# An antibody Fv against an XRE-family transcriptional regulator

A leucine on a helix, surrounded by charged side chains, offers a small hydrophobic foothold in a mostly polar site. The target is a Negativicutes transcriptional regulator containing an XRE-family helix-turn-helix domain, and the sequence may be one domain of it. All structures and binding changes described here come from computation, not experiment.

Target: MRLKELRLRQNLNQKDIAKYINKTTQAYSLYERGERDPDSATLILLADFFDVSLDYLLGRTDQSKPTIPPVEKASGDLPQEALDRIEEFKDLMRLKYGKNQ

Starting Fv: VH: EVQLQESGPSLVKPSQTLSLTCSVTGDSISRGHWSWIRKFPGNKLEYMGYIGHDGYTNYHPSLKSRISITRDTSKNQHYLQLSSVTTEDTATYYCANFDGDYWGEGTLVTVSA VL: DIVLTQSPATLSVTPGDSVSLSCRASQSVESNLHWYQQKSHESPRLLIKYASTLESGIPSRFSGSGSGTDFTLSINSVETEDFGMYFCQQQRLLPFTFGGGTKLEIK

Folding the sequences together gives this model.
Amino acid sequence: MRLKELRLRQNLNQKDIAKYINKTTQAYSLYERGERDPDSATLILLADFFDVSLDYLLGRTDQSKPTIPPVEKASGDLPQEALDRIEEFKDLMRLKYGKNQ
Amino acid sequence: EVQLQESGPSLVKPSQTLSLTCSVTGDSISRGHWSWIRKFPGNKLEYMGYIGHDGYTNYHPSLKSRISITRDTSKNQHYLQLSSVTTEDTATYYCANFDGDYWGEGTLVTVSA
Amino acid sequence: DIVLTQSPATLSVTPGDSVSLSCRASQSVESNLHWYQQKSHESPRLLIKYASTLESGIPSRFSGSGSGTDFTLSINSVETEDFGMYFCQQQRLLPFTFGGGTKLEIK
Repeated sequence: MRLKELRLRQNLNQKDIAKYINKTTQAYSLYERGERDPDSATLILLADFFDVSLDYLLGRTDQSKPTIPPVEKASGDLPQEALDRIEEFKDLMRLKYGKNQ
Repeated sequence: EVQLQESGPSLVKPSQTLSLTCSVTGDSISRGHWSWIRKFPGNKLEYMGYIGHDGYTNYHPSLKSRISITRDTSKNQHYLQLSSVTTEDTATYYCANFDGDYWGEGTLVTVSA
Repeated sequence: DIVLTQSPATLSVTPGDSVSLSCRASQSVESNLHWYQQKSHESPRLLIKYASTLESGIPSRFSGSGSGTDFTLSINSVETEDFGMYFCQQQRLLPFTFGGGTKLEIK
């Protein structure tokens, strides 16, 4: 999980992040060390705070935000129905995982 | 087991560029963050900077105009270049991982005319 | 830069004594304070991370305490292998900084 690097690159202390995710600084510190796993709600708040995808936060990709390749270029041969489904999926993901304050 | 080893010249003349190599075995440098630290005569340690898994670099502000940390992932090596050296840059130079659990043996670099 | 001040500069003890080494930060580092040992002709060795977490393979006679600006490394019953330099390091903010060190020497 990329918490320490994300915090240091933004010159933040652990207290600021803990406040945003509504946890103690000690709890956040345990997440950063890998000694405690945050629950899914806390993971979403962390991804929102750092403005990165969950996959990037968890180390599954090297891209900080989902790079949906330009679907038009990478999918130039796709039929229109498939392109419509891709847009529906993107809209659903925005609704489900969009920033919530 | 992760192992780090520094290499390069032990003597550099003033105004030249100090160039050191850190060779890493037991892990890929593309998965971690890799630091350079130096120890001056008199036991003062200075964190010089690091290179991240994605090539991001951060340097000590006092060195920012003279320092470059680079990498070659195909050789599993990262490099320190420090330009315009003076006798005040005489130190033992270490490479280490970011968390500080693995250190190279260190290499003494003397800057002298 | 966050300045770390270590005291005392030198601590002379007899094997078997218990000792405490101090590290003070110029501003809060929360728990982002680490302790290193460096013996003559060796590289630094991580002892304690995050103020109080003992690194794997380090003897239990070492312990760390503190948070914020005041930190202590304690050695319960010093052994002859413990003599050398001790440094604290903060990793709350870049640039990471080290203290000036405490030399633990035989009395």

H: and L: mark the binder's heavy and light chains, each numbered sequentially. Unprefixed residues belong to the target, including that leucine, L8. Each round is compared with the parent sequence, the best design up to that point.

## Round 1

With L:N32->D and L:Y50->S, the modelled interface deteriorates. In the parent, L:N32 (CDR-L1) hydrogen-bonds to Q14 and L:Y50 (CDR-L2) lies against R33. The variant cannot be placed reliably. Losing the aromatic ring may matter, but the two effects cannot be separated, and both mutations are dropped.

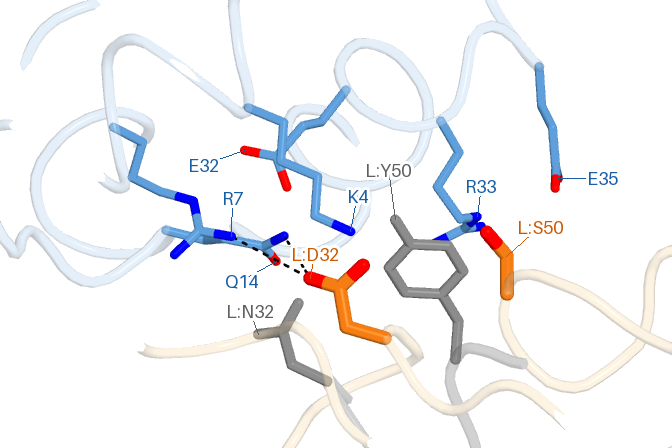
L:N32->D and L:Y50->S near K4, Q14 and R33, with old side chains gray, new ones orange and target residues blue. These views use one predicted model apiece and draw its polar contacts as dashes; the discussion ignores those that don't recur across predictions.

## Round 2

L:R92->Y scores above the parent and is carried forward. This CDR-L3 position keeps its backbone hydrogen bond to R7, while the tyrosine adds packing against R7, N13 and Q14 and a hydrogen bond to the Q14 backbone. These gains, perhaps helped by removing a positive charge near R7, appear to outweigh the lost salt bridge between H:D99 and K4.

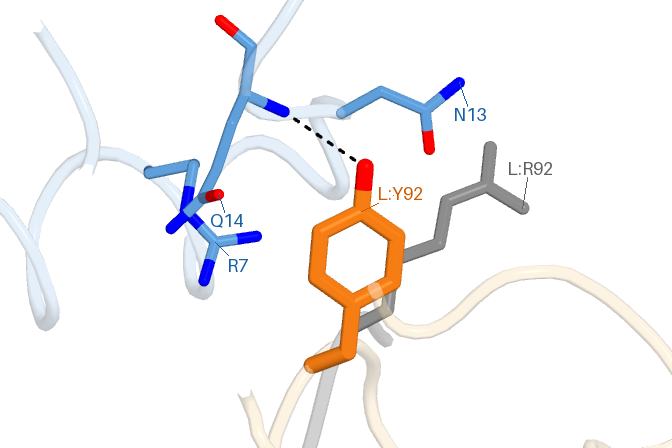
L:R92->Y with R7, N13 and Q14.

## Round 3

L:T53->H leaves computed binding about level. The CDR-L2 threonine only grazes E35, and histidine merely brushes R33 and E35, suggesting a peripheral position. L:Y92 gains a hydrogen bond to N13, but the parent is retained.

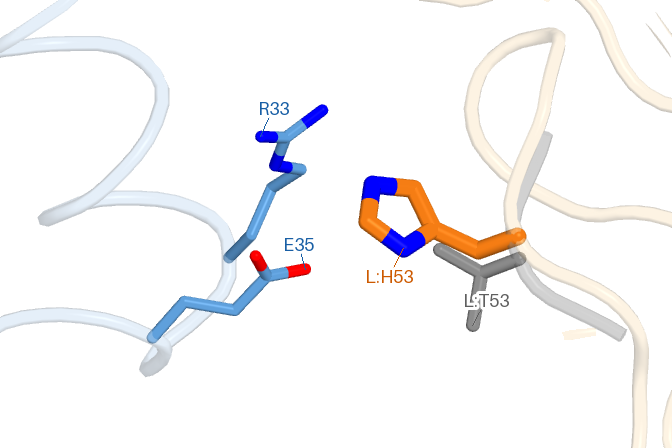
L:T53->H beside R33 and E35.

## Round 4

Combining H:H33->R with L:Q91->S sends computed binding sharply down. The parent's H:H33 (CDR-H1) rests against E5, and L:Q91 (CDR-L3) hydrogen-bonds to K4. Arginine might be repelled by R9, or serine might fall short of K4, but no dependable pose emerges to check either idea. The pair is discarded.

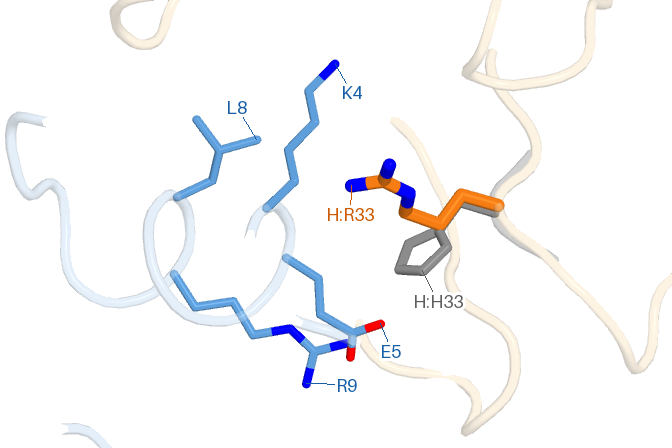
H:H33->R laid onto the parent's pose, with K4, E5, L8 and R9.

## Round 5

L:Y92->F scores below the parent. Phenylalanine keeps the backbone bond to R7 and the packing on N13, but loses the packing on R7 and Q14 and the bond to the Q14 backbone. Elsewhere, H:H53 packs against R2 and H:D99 regains its K4 salt bridge, without compensating. Since only a hydroxyl is removed, that group probably anchors the ring. Tyrosine stays.

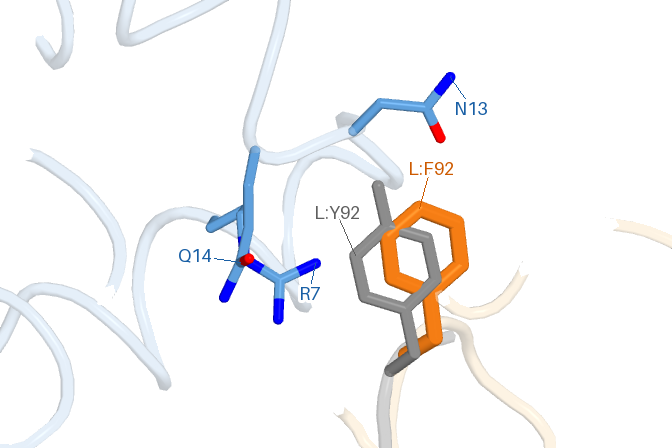
L:Y92->F with R7, N13 and Q14.

## Round 6

The modelled interface deteriorates badly with H:H33->S and H:D99->N, and the pair is dropped. Serine replaces the ring that lies against E5, while asparagine neutralizes a CDR-H3 aspartate only lightly touching K4. Lost packing or weaker charge attraction could contribute, but the variant's position on the target is uncertain.

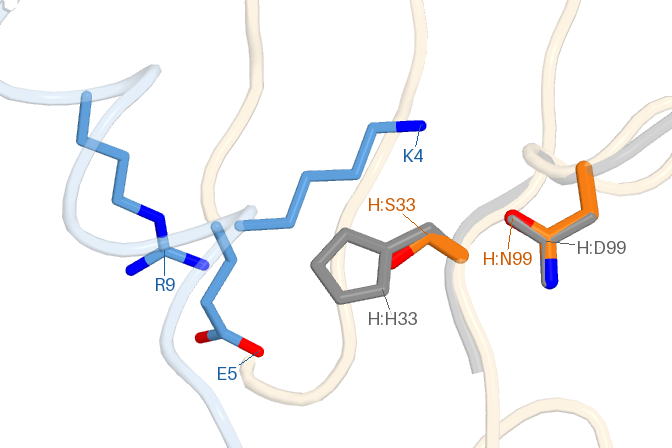
H:H33->S and H:D99->N laid onto the parent's pose, with K4, E5 and R9.

## Round 7

L:T53->S with L:L94->E scores about the same as the parent, which is kept. Serine skims E35 as threonine does. In CDR-L3, glutamate packs against L8 like the leucine it replaces, presumably through its methylene groups. H:F98 loses its packing on L8 and L:Q91 its bond to K4, with no evident net cost.

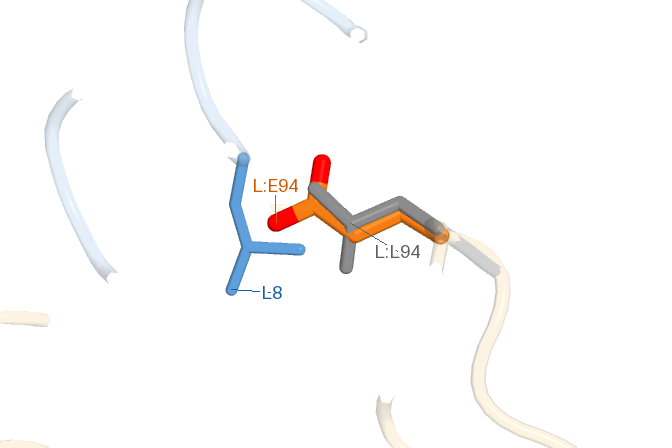
L:L94->E beside L8.

## Round 8

H:D54->N alone takes computed binding far down and is rejected. This CDR-H2 aspartate forms a salt bridge with R9, while sitting close to the like-charged E5. Asparagine is similar in size but neutral, and leaves no trustworthy pose. The attraction to R9 therefore seems to matter much more than any repulsion from E5.

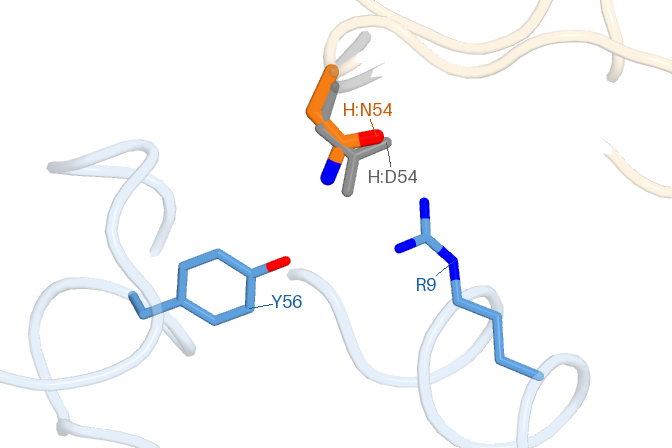
H:D54->N laid onto the parent's pose, with the target's R9 and Y56.

## Round 9

H:Y56->I together with L:L93->D scores far below the parent. H:Y56 (CDR-H2) lies against R9, and L:L93 (CDR-L3) against N11. The mutations remove a flat ring suited to an arginine partner and put a charge in place of a nonpolar contact. With no reliable pose, either could be responsible, and neither is kept.

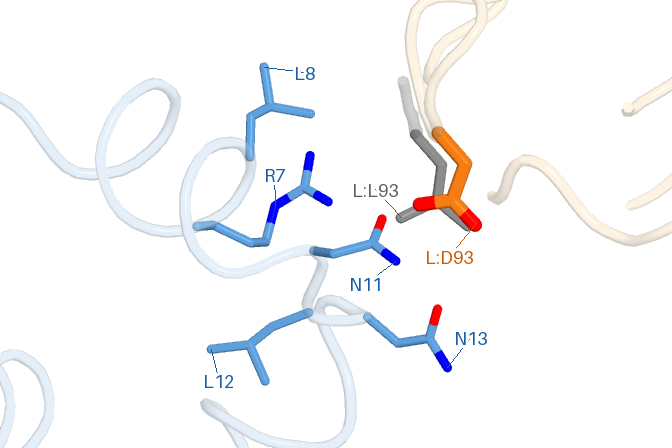
L:L93->D laid onto the parent's pose, with R7, L8, N11, L12 and N13.

## Round 10

Under H:D99->Y and L:L94->T, the modelled interface deteriorates severely. A bulky ring replaces the aspartate near K4, and a short, branched side chain replaces the leucine against L8. Crowding or lost packing is plausible, though the binding geometry is too uncertain to tell. The parent stands.

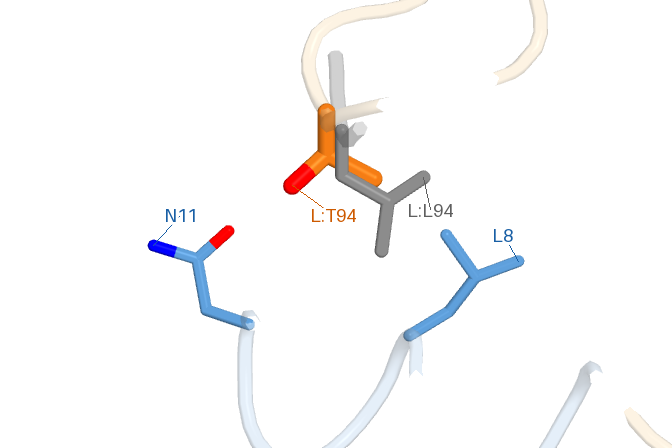
L:L94->T laid onto the parent's pose, with L8 and N11.

## Round 11

Computed binding goes down with L:Y92->T and L:L94->F. Threonine retains only the backbone bond to R7, and phenylalanine just brushes L8 and N11 where leucine packs against L8. L:L93 gains packing on N13, but both mutated positions lose contact, so both may contribute. Neither is adopted.

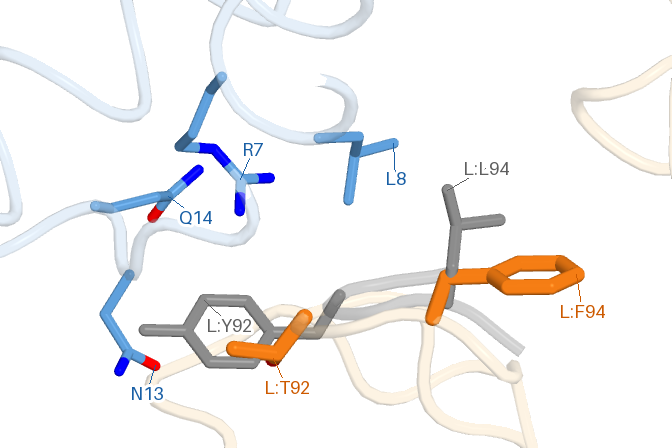
L:Y92->T and L:L94->F with R7, L8, N13 and Q14.

## Round 12

L:S31->G with L:N32->E improves the modelled interface, giving a new parent sequence. Glycine, like serine, hardly meets R33. L:N32 by now only grazes R7, Q14 and E32, whereas glutamate forms salt bridges with both K4 and R33, despite approaching the target's E32. L:Y92 also gains a hydrogen bond to N13, and H:H33 loses its packing on E5. The bridges are a likely source of the gain, though neither mutation is tested alone.

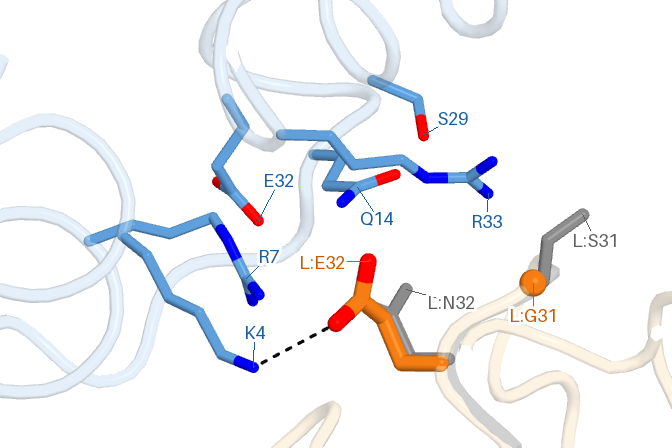
L:N32->E and L:S31->G with K4, R7, Q14, E32 and R33.

## Round 13

H:S30->A plus H:H33->D leaves computed binding essentially unchanged. Neither residue at H:30 has a lasting target contact. Histidine at H:33 now only skims E5 and R9, and aspartate brings a like charge near E5 without an obvious penalty. L:L93 picks up packing on N11, but the pair is not carried forward.

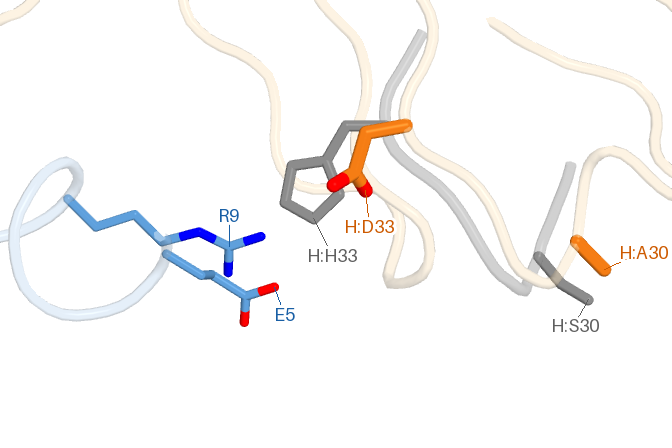
H:H33->D and H:S30->A with E5 and R9.

## Round 14

L:Y92->W scores well below the parent, by a large margin, and yields no credible pose. The tyrosine packs against R7, N13 and Q14 and hydrogen-bonds to all three. Tryptophan is larger and lacks the hydroxyl, so it probably cannot reproduce that fit. Tyrosine is retained.

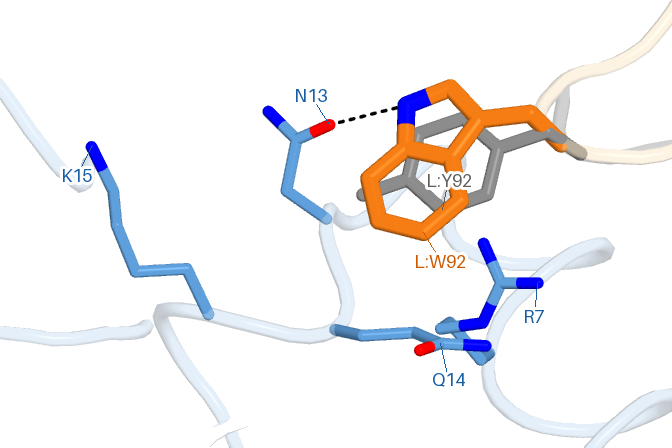
L:Y92->W with R7, N13, Q14 and K15.

## Round 15

With H:Y56->D and L:Q91->W, computed binding goes down steeply. Aspartate trades the tyrosine's packing on R9 for a salt bridge. Tryptophan replaces the glutamine's hydrogen bond to K4 with packing and a backbone bond. L:L93 also packs against N11, and L:L94 forms a backbone bond to it. These favorable-looking contacts do not explain the drop, and the pair is discarded.

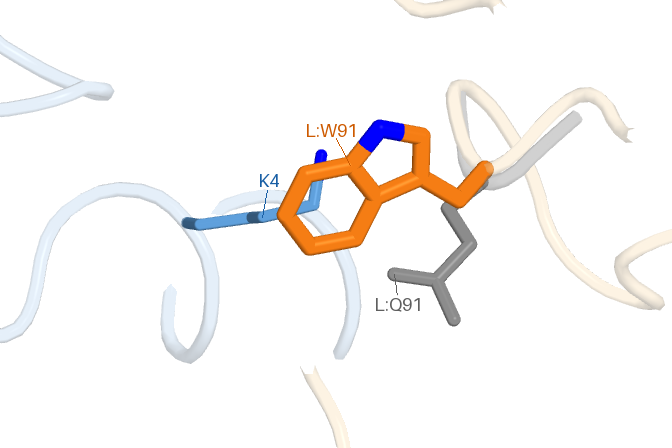
L:Q91->W beside K4.

## Round 16

H:R31->K with H:F98->L scores above the parent, and both are kept. Neither residue at H:31 (CDR-H1) touches the target consistently. In CDR-H3, leucine gives up the phenylalanine's packing on L8, while L:L93 gains packing on N11. The contacts offer no clear explanation, and neither mutation can be credited alone.

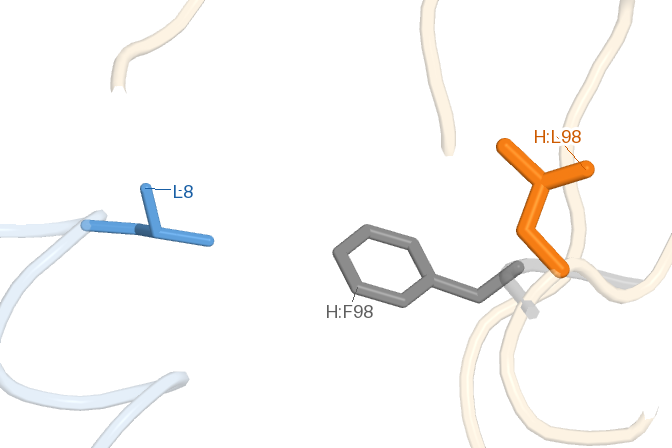
H:F98->L with L8.

## The final design

The round 16 variant is the best overall, scoring far above the start with a confidently modelled interface. It carries H:R31->K, H:F98->L, L:S31->G, L:N32->E and L:R92->Y.

Final Fv: VH: EVQLQESGPSLVKPSQTLSLTCSVTGDSISKGHWSWIRKFPGNKLEYMGYIGHDGYTNYHPSLKSRISITRDTSKNQHYLQLSSVTTEDTATYYCANLDGDYWGEGTLVTVSA VL: DIVLTQSPATLSVTPGDSVSLSCRASQSVEGELHWYQQKSHESPRLLIKYASTLESGIPSRFSGSGSGTDFTLSINSVETEDFGMYFCQQQYLLPFTFGGGTKLEIK

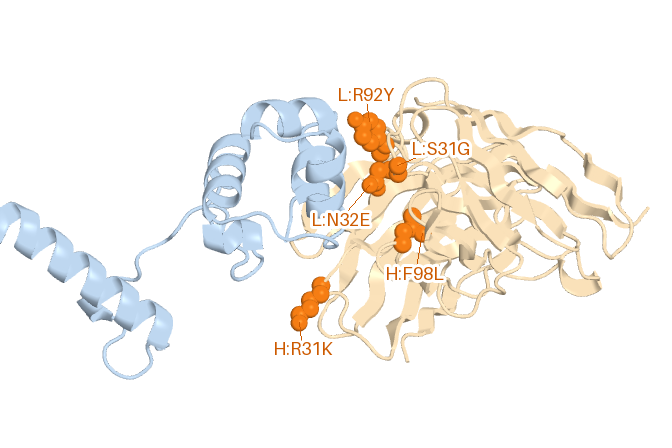
The final complex, with the target pale blue, the binder pale orange and side chains that differ from the start as orange spheres.

## What this target wants

The predictions most clearly favor two features: aspartate at H:54 to pair with R9, and tyrosine at L:92 to pack and hydrogen-bond against R7, N13 and Q14. They also favor glutamate at L:32, bridging K4 and R33, introduced alongside glycine at L:31.

Around these, the model uses histidines at H:33 and H:53 against E5, with H:H53 also bonding to R2. Tyrosines at H:56 and L:50 lie against R9 and R33, and L:Q91 bonds to K4. Nonpolar L:L94 and L:F96 cover L8, while L:L93 meets N11. L:53 appears tolerant.

The predictions argue against neutralizing H:D54 or replacing L:Y92 with phenylalanine or tryptophan. Changes at H:Y56, H:D99, L:Y50 and L:Q91 also merit caution, although each scores poorly only as part of a pair. Extra contacts alone do not guarantee better computed binding.